# Designing a nanobody against an actinomycete phosphoesterase-domain protein

Target, a calcineurin-like phosphoesterase domain-containing protein from Actinomycetes (possibly one domain of it): MLDGPTRLVPVLGNHDVVRGEQDAQTAWLDRALAVPDPPGAWTIVAMHHPAFSAGAHGTDADVLDLRARWAPIFARHRVPLVLAGQVHDHQRSRPQDGVTYVVSGAAAKLRPTESQPFTAVSTSTRHFLDLAVHPDRLELRAVDQDGRLVDTVTRTRPR

Starting nanobody: EVQLQASGGGLVQAGGSLRLSCAASRSIDSFSIWGWYRQAPGKQRELVASIFGENITIYPDSVKGRFAISRDNAENTVYLQMNSLKPEDTAVYYCNTLSSGGGQFWGQGTQVTVSS

The nanobody's CDR2 pairs with a target strand, backbone to backbone, at Leu129, Leu131 and Val133. Binder Phe31 and Phe52 cover a target patch around Ala46, His48 and Ala84, while framework Lys64 forms a salt bridge with target Asp130.

Numbering is sequential along each chain, not by an antibody scheme, and all mutations are in the binder. Structures and binding outcomes alike are computed, not measured.

## Trial 1

Q: Do Phe52Trp and Ile56Leu improve or worsen predicted binding?

A: They worsen it greatly. Phe52 originally rests against target Ala46, Met47 and Ala84, and Ile56 against target Ser104 and Leu129. The variant cannot be placed reliably, so neither mutation can be singled out.

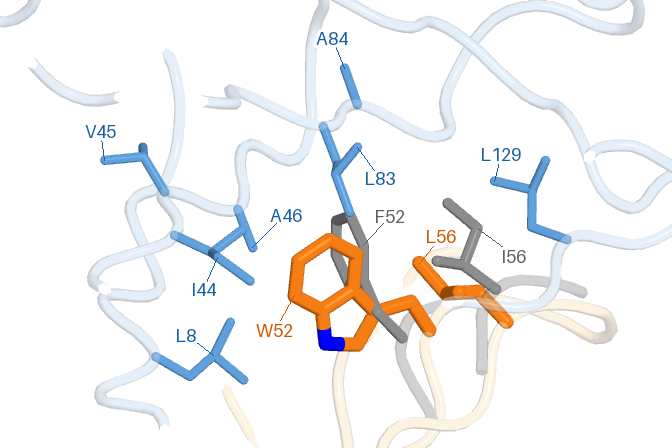
Phe52Trp and Ile56Leu near target Ala46 and Leu129, with old side chains gray, new ones orange and target residues blue. Dashes in these pictures mark polar contacts in a single prediction; the description keeps to bonds found in a majority of the models.

## Trial 2

Q: Is the Ser100Ala/Gly101Met variant a weaker or stronger partner?

A: Stronger, the prediction suggests. In CDR3, Ser100 only grazes target Leu12 and Gly101 has no lasting contact. Now Ala100 meets target Val11 and Leu12, and Met101 reaches the target helix at Gln25 and Trp28. Added nonpolar contact plausibly helps, and both mutations carry forward.

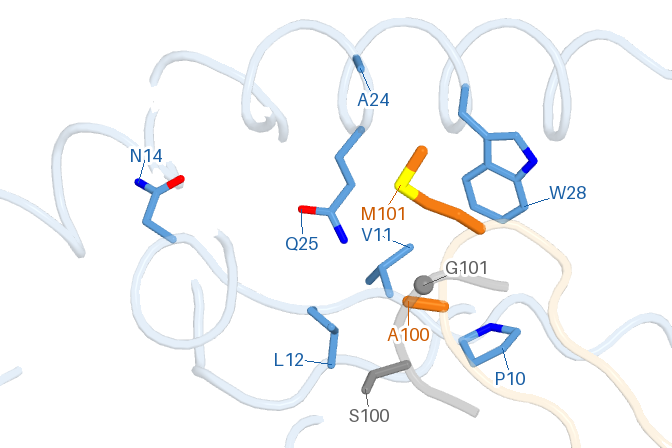
Ser100Ala and Gly101Met with target Val11, Leu12, Gln25 and Trp28.

## Trial 3

Q: What is the binding consequence of Ile58Leu with Ser99Leu?

A: Sharply reduced predicted binding. Binder position 58 keeps target Leu131 but trades Leu8 for Val133, while position 99 still only brushes target Pro10. Isoleucine's branching may fit better, though either mutation could be responsible.

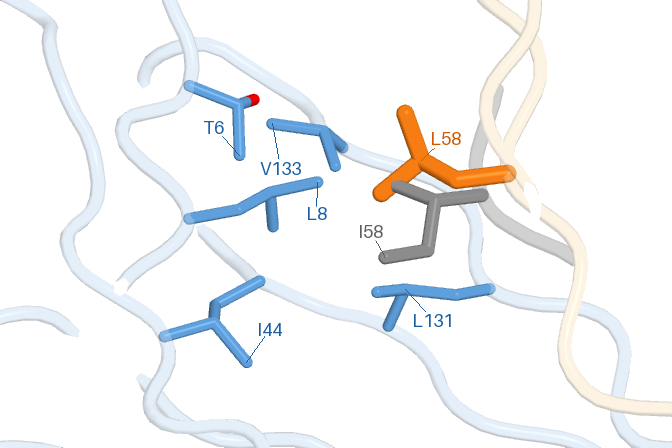
Ile58Leu among target Leu8, Leu131 and Val133.

## Trial 4

Q: Is the Phe31Ser/Ile33Phe variant predicted to bind better?

A: No, far worse. In CDR1, Phe31 lies against target His48, and Ile33 against target Leu8 and Pro10. Removing one ring and adding another may spoil that fit, but no dependable structure emerges.

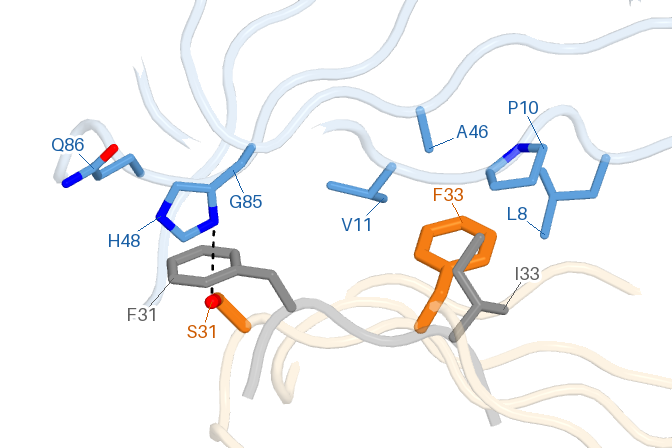
Phe31Ser and Ile33Phe near target Leu8, Pro10 and His48.

## Trial 5

Q: Is Leu98Val/Met101Leu a poorer binder than the best design so far?

A: Yes, it is modelled as poorer. Val98 preserves the contact with target Pro10. Leu101 keeps target Gln25 but swaps packing against Trp28 for a backbone hydrogen bond, so methionine's reach may matter.

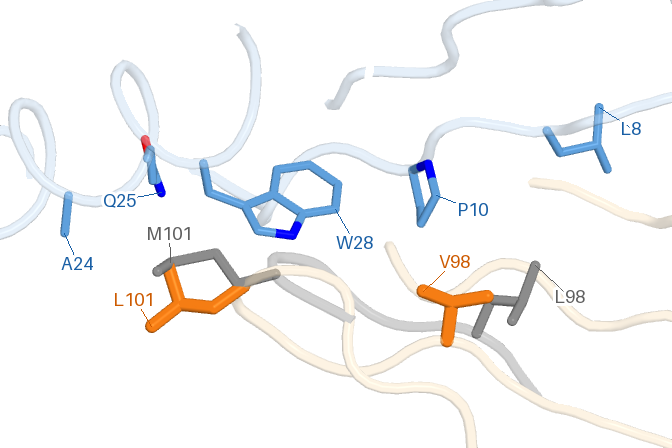
Leu98Val and Met101Leu with target Pro10, Gln25 and Trp28.

## Trial 6

Q: If built, would Phe52Pro beat the best design so far?

A: Probably not; it is predicted to fall far short. The ring covering target Ala46, Met47 and Ala84 is gone, perhaps leaving that patch bare, and the binder's placement becomes uncertain.

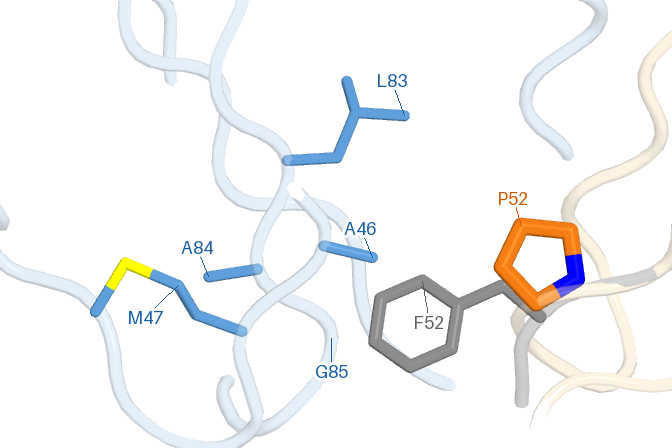
Phe52Pro laid onto the earlier pose, near target Ala46, Met47 and Ala84.

## Trial 7

Q: Do Glu54Leu and Asn55Gly improve or worsen predicted binding?

A: They worsen it markedly. Glu54 hardly meets target Ala106, but Asn55 hydrogen-bonds to target Ser104 and the backbone of Gly105 and His127. Glycine cannot supply those side-chain bonds, which may explain why no convincing complex emerges.

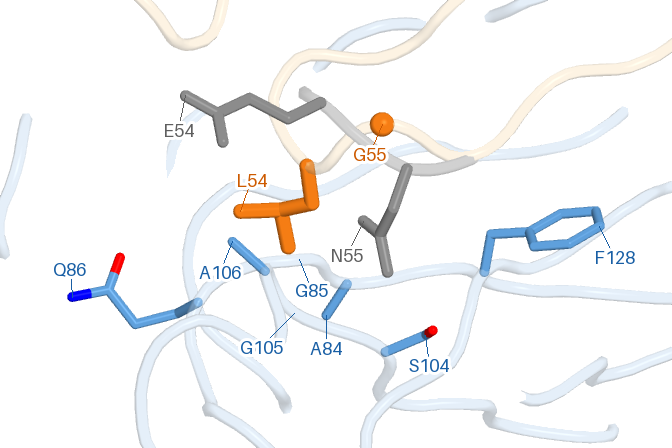
Glu54Leu and Asn55Gly laid onto the earlier pose, near target Ser104 and Ala106.

## Trial 8

Q: Is the Met101Arg variant a weaker or stronger partner?

A: Weaker, by prediction. Arg101 touches target Leu12 instead of Gln25 and Trp28, suggesting that the helix face suits uncharged methionine better.

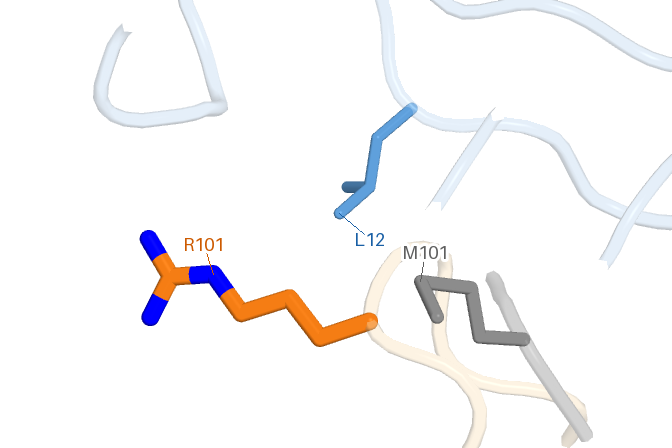
Met101Arg beside target Leu12, with the old binder laid onto the new pose.

## Trial 9

Q: What do Ser50Leu and Ile58Phe mean for binding?

A: Much weaker predicted binding. Ser50 skims target Leu8, and Ile58 sits against target Leu8 and Leu131. Two larger side chains may crowd this spot, though no reliable structure confirms it.

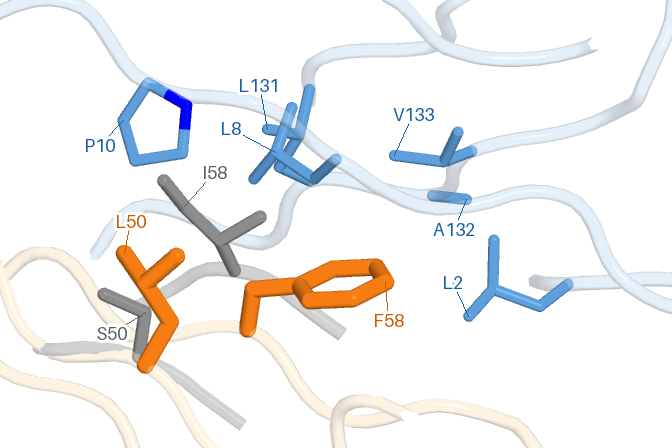
Ser50Leu and Ile58Phe near target Leu8 and Leu131.

## Trial 10

Q: Is Ala100Phe predicted to give the better binder?

A: No, a worse one. Ala100 contacts target Val11 and Leu12, whereas Phe100 meets target Gln25. Exchanging nonpolar partners for a polar one may be the cost.

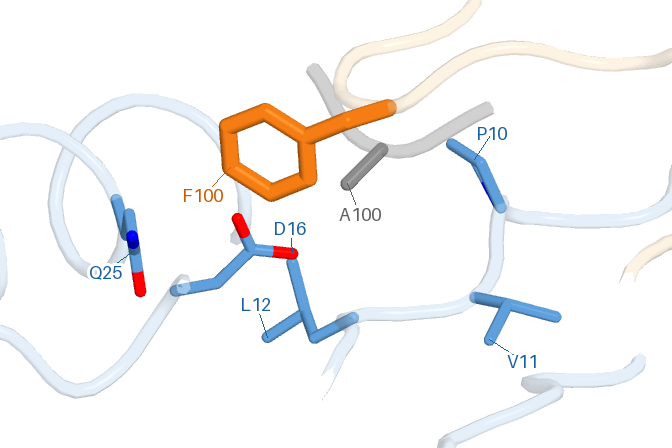
Ala100Phe with target Val11, Leu12 and Gln25.

## Trial 11

Q: Is Gly53Phe/Ala100Phe a poorer binder than the best design so far?

A: No, it is predicted to be better. Where Gly53 has no stable contact, Phe53 reaches target His48 and Gly85, and this time Phe100 retains target Val11 and Leu12. Since Ala100Phe alone loses, Phe53 appears to tip the balance. Both carry forward.

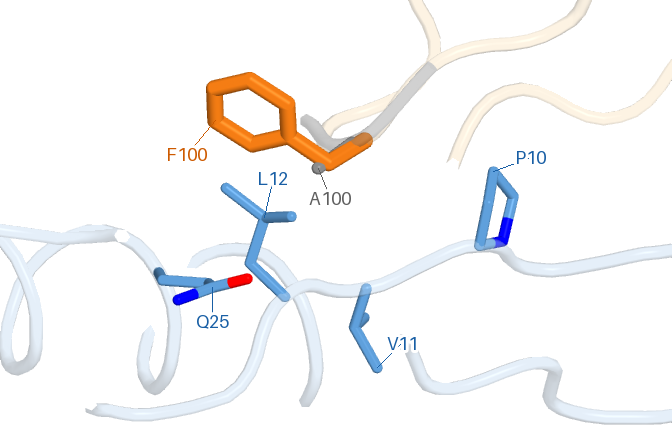
Ala100Phe beside target Pro10, Val11 and Leu12.

## Trial 12

Q: If built, would Ile56Leu/Tyr59Asn beat the best design so far?

A: Probably not; its computed binding is far poorer. Leu56 trades target Ser104 for Leu83. Binder position 59 loses its backbone bonds to target Leu131 and Val133, Thr57 its bonds to target Leu129, and Leu47 its contact with target Thr6. Although Phe53 gains target Met47, the strand pairing seems to peel apart.

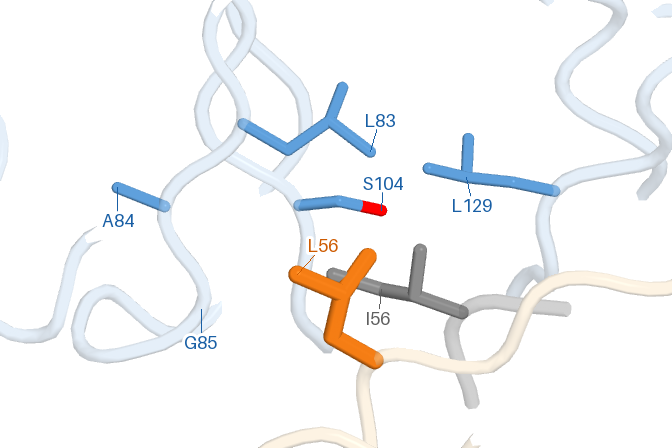
Ile56Leu among target Leu83, Ser104 and Leu129.

## Trial 13

Q: Do Ser99Gly and Met101Arg improve or worsen predicted binding?

A: They worsen it severely. Gly99 loses a faint contact with target Pro10, and Arg101 leaves target Trp28 for a salt bridge with Glu21. That charge pair apparently cannot offset the losses.

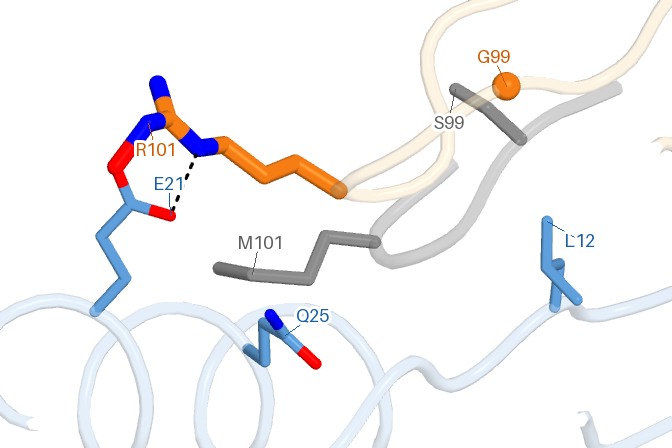
Ser99Gly and Met101Arg near target Glu21, with the old binder laid onto the new pose.

## Trial 14

Q: Does Met101Arg alone now make a weaker or stronger partner?

A: Weaker, as modelled. Arg101 exchanges target Trp28 for Leu12, although Phe100 gains target Pro10, Ala46 and Met47. The drop is milder than in trial 13, suggesting that Ser99Gly adds harm there.

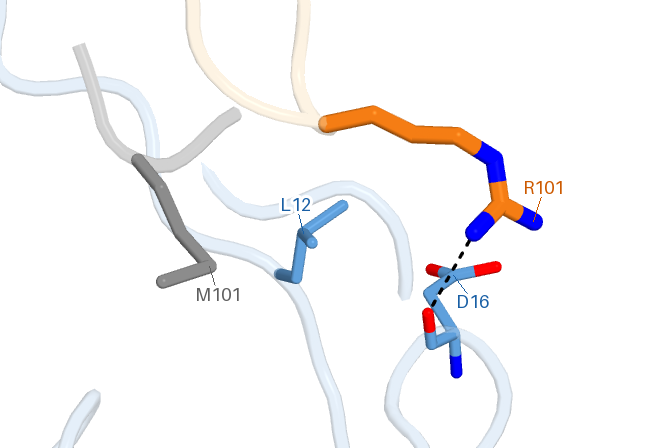
Met101Arg near target Leu12 and Asp16, with the old binder laid onto the new pose.

## Trial 15

Q: What is the binding consequence of Gly102Met?

A: Greatly reduced predicted binding. Gly102 only brushes target Trp28, and the variant has no trustworthy placement, so contacts offer little explanation. CDR3 may need glycine's small size or flexibility here.

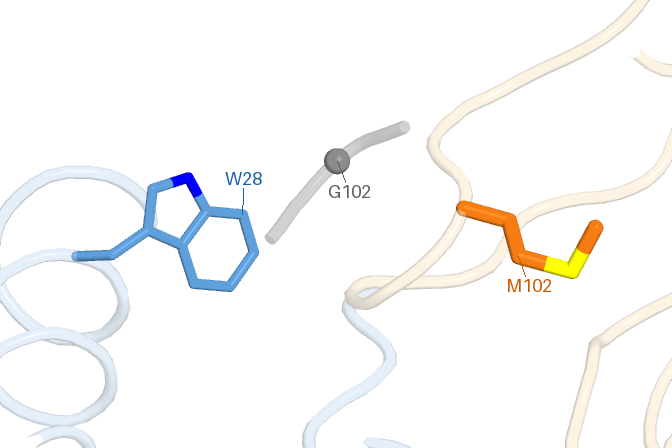
Gly102Met laid onto the earlier pose, beside target Trp28.

## Trial 16

Q: Is Phe52Pro predicted to give the better binder on this background?

A: Yes, better. Phe52 contacts target Ala46 and Leu83, while Pro52 merely grazes Ala46. However, binder Phe53 leaves target His48 for Ala46, Met47 and Ala84, apparently covering the patch as Gly53 cannot in trial 6. Despite Thr57 losing a hydrogen bond to target Leu129, the mutation carries forward.

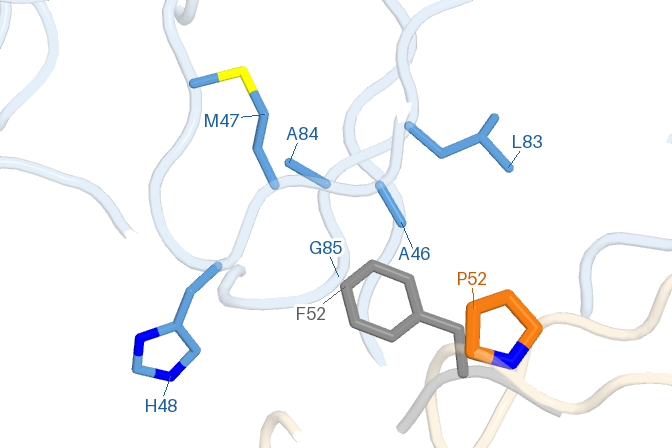
Phe52Pro with target Ala46, Met47, Leu83 and Ala84.

## Trial 17

Q: Is Met101Arg/Gly103Arg a poorer binder than the best design so far?

A: Yes, far poorer by prediction. Met101 lies along target Ala24, Gln25 and Trp28, while Gly103 has no consistent partner. Losing that helix contact may contribute, but the variant's placement is too uncertain to tell.

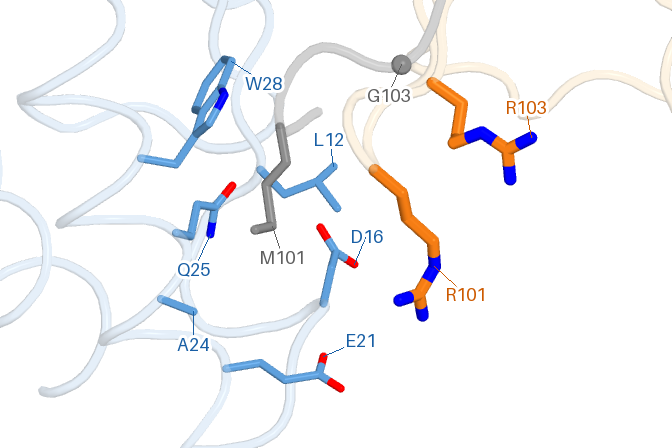
Met101Arg and Gly103Arg laid onto the earlier pose, near target Ala24, Gln25 and Trp28.

## What this target wants

The best design overall comes from trial 16: EVQLQASGGGLVQAGGSLRLSCAASRSIDSFSIWGWYRQAPGKQRELVASIPFENITIYPDSVKGRFAISRDNAENTVYLQMNSLKPEDTAVYYCNTLSFMGGQFWGQGTQVTVSS

It carries Phe52Pro, Gly53Phe, Ser100Phe and Gly101Met. Its predicted binding is far better than the starting design's, with moderate confidence in the interface.

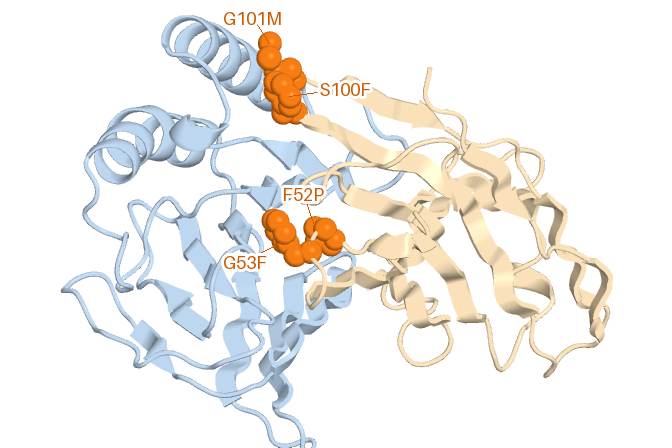
The final complex, target pale blue and binder pale orange, with changed side chains as orange spheres.

The predictions favor intact backbone pairing from binder Asn55, Thr57, Tyr59 and Asp61 to the target strand, supported by nonpolar Ile56 and Ile58 and the Lys64 salt bridge. They also favor a phenylalanine over target Ala46, Met47 and Ala84, best supplied by binder Phe53 beside Pro52. In CDR3, they prefer a nonpolar residue at 100 that stays on target Val11 and Leu12, and flexible Met101 against target Trp28.

They disfavor arginine at binder position 101, methionine at 102, and either Pro52 or Phe100 without Phe53. Changes at 31, 33, 55, 56, 58 and 59 also fare poorly, though only paired mutations test those positions.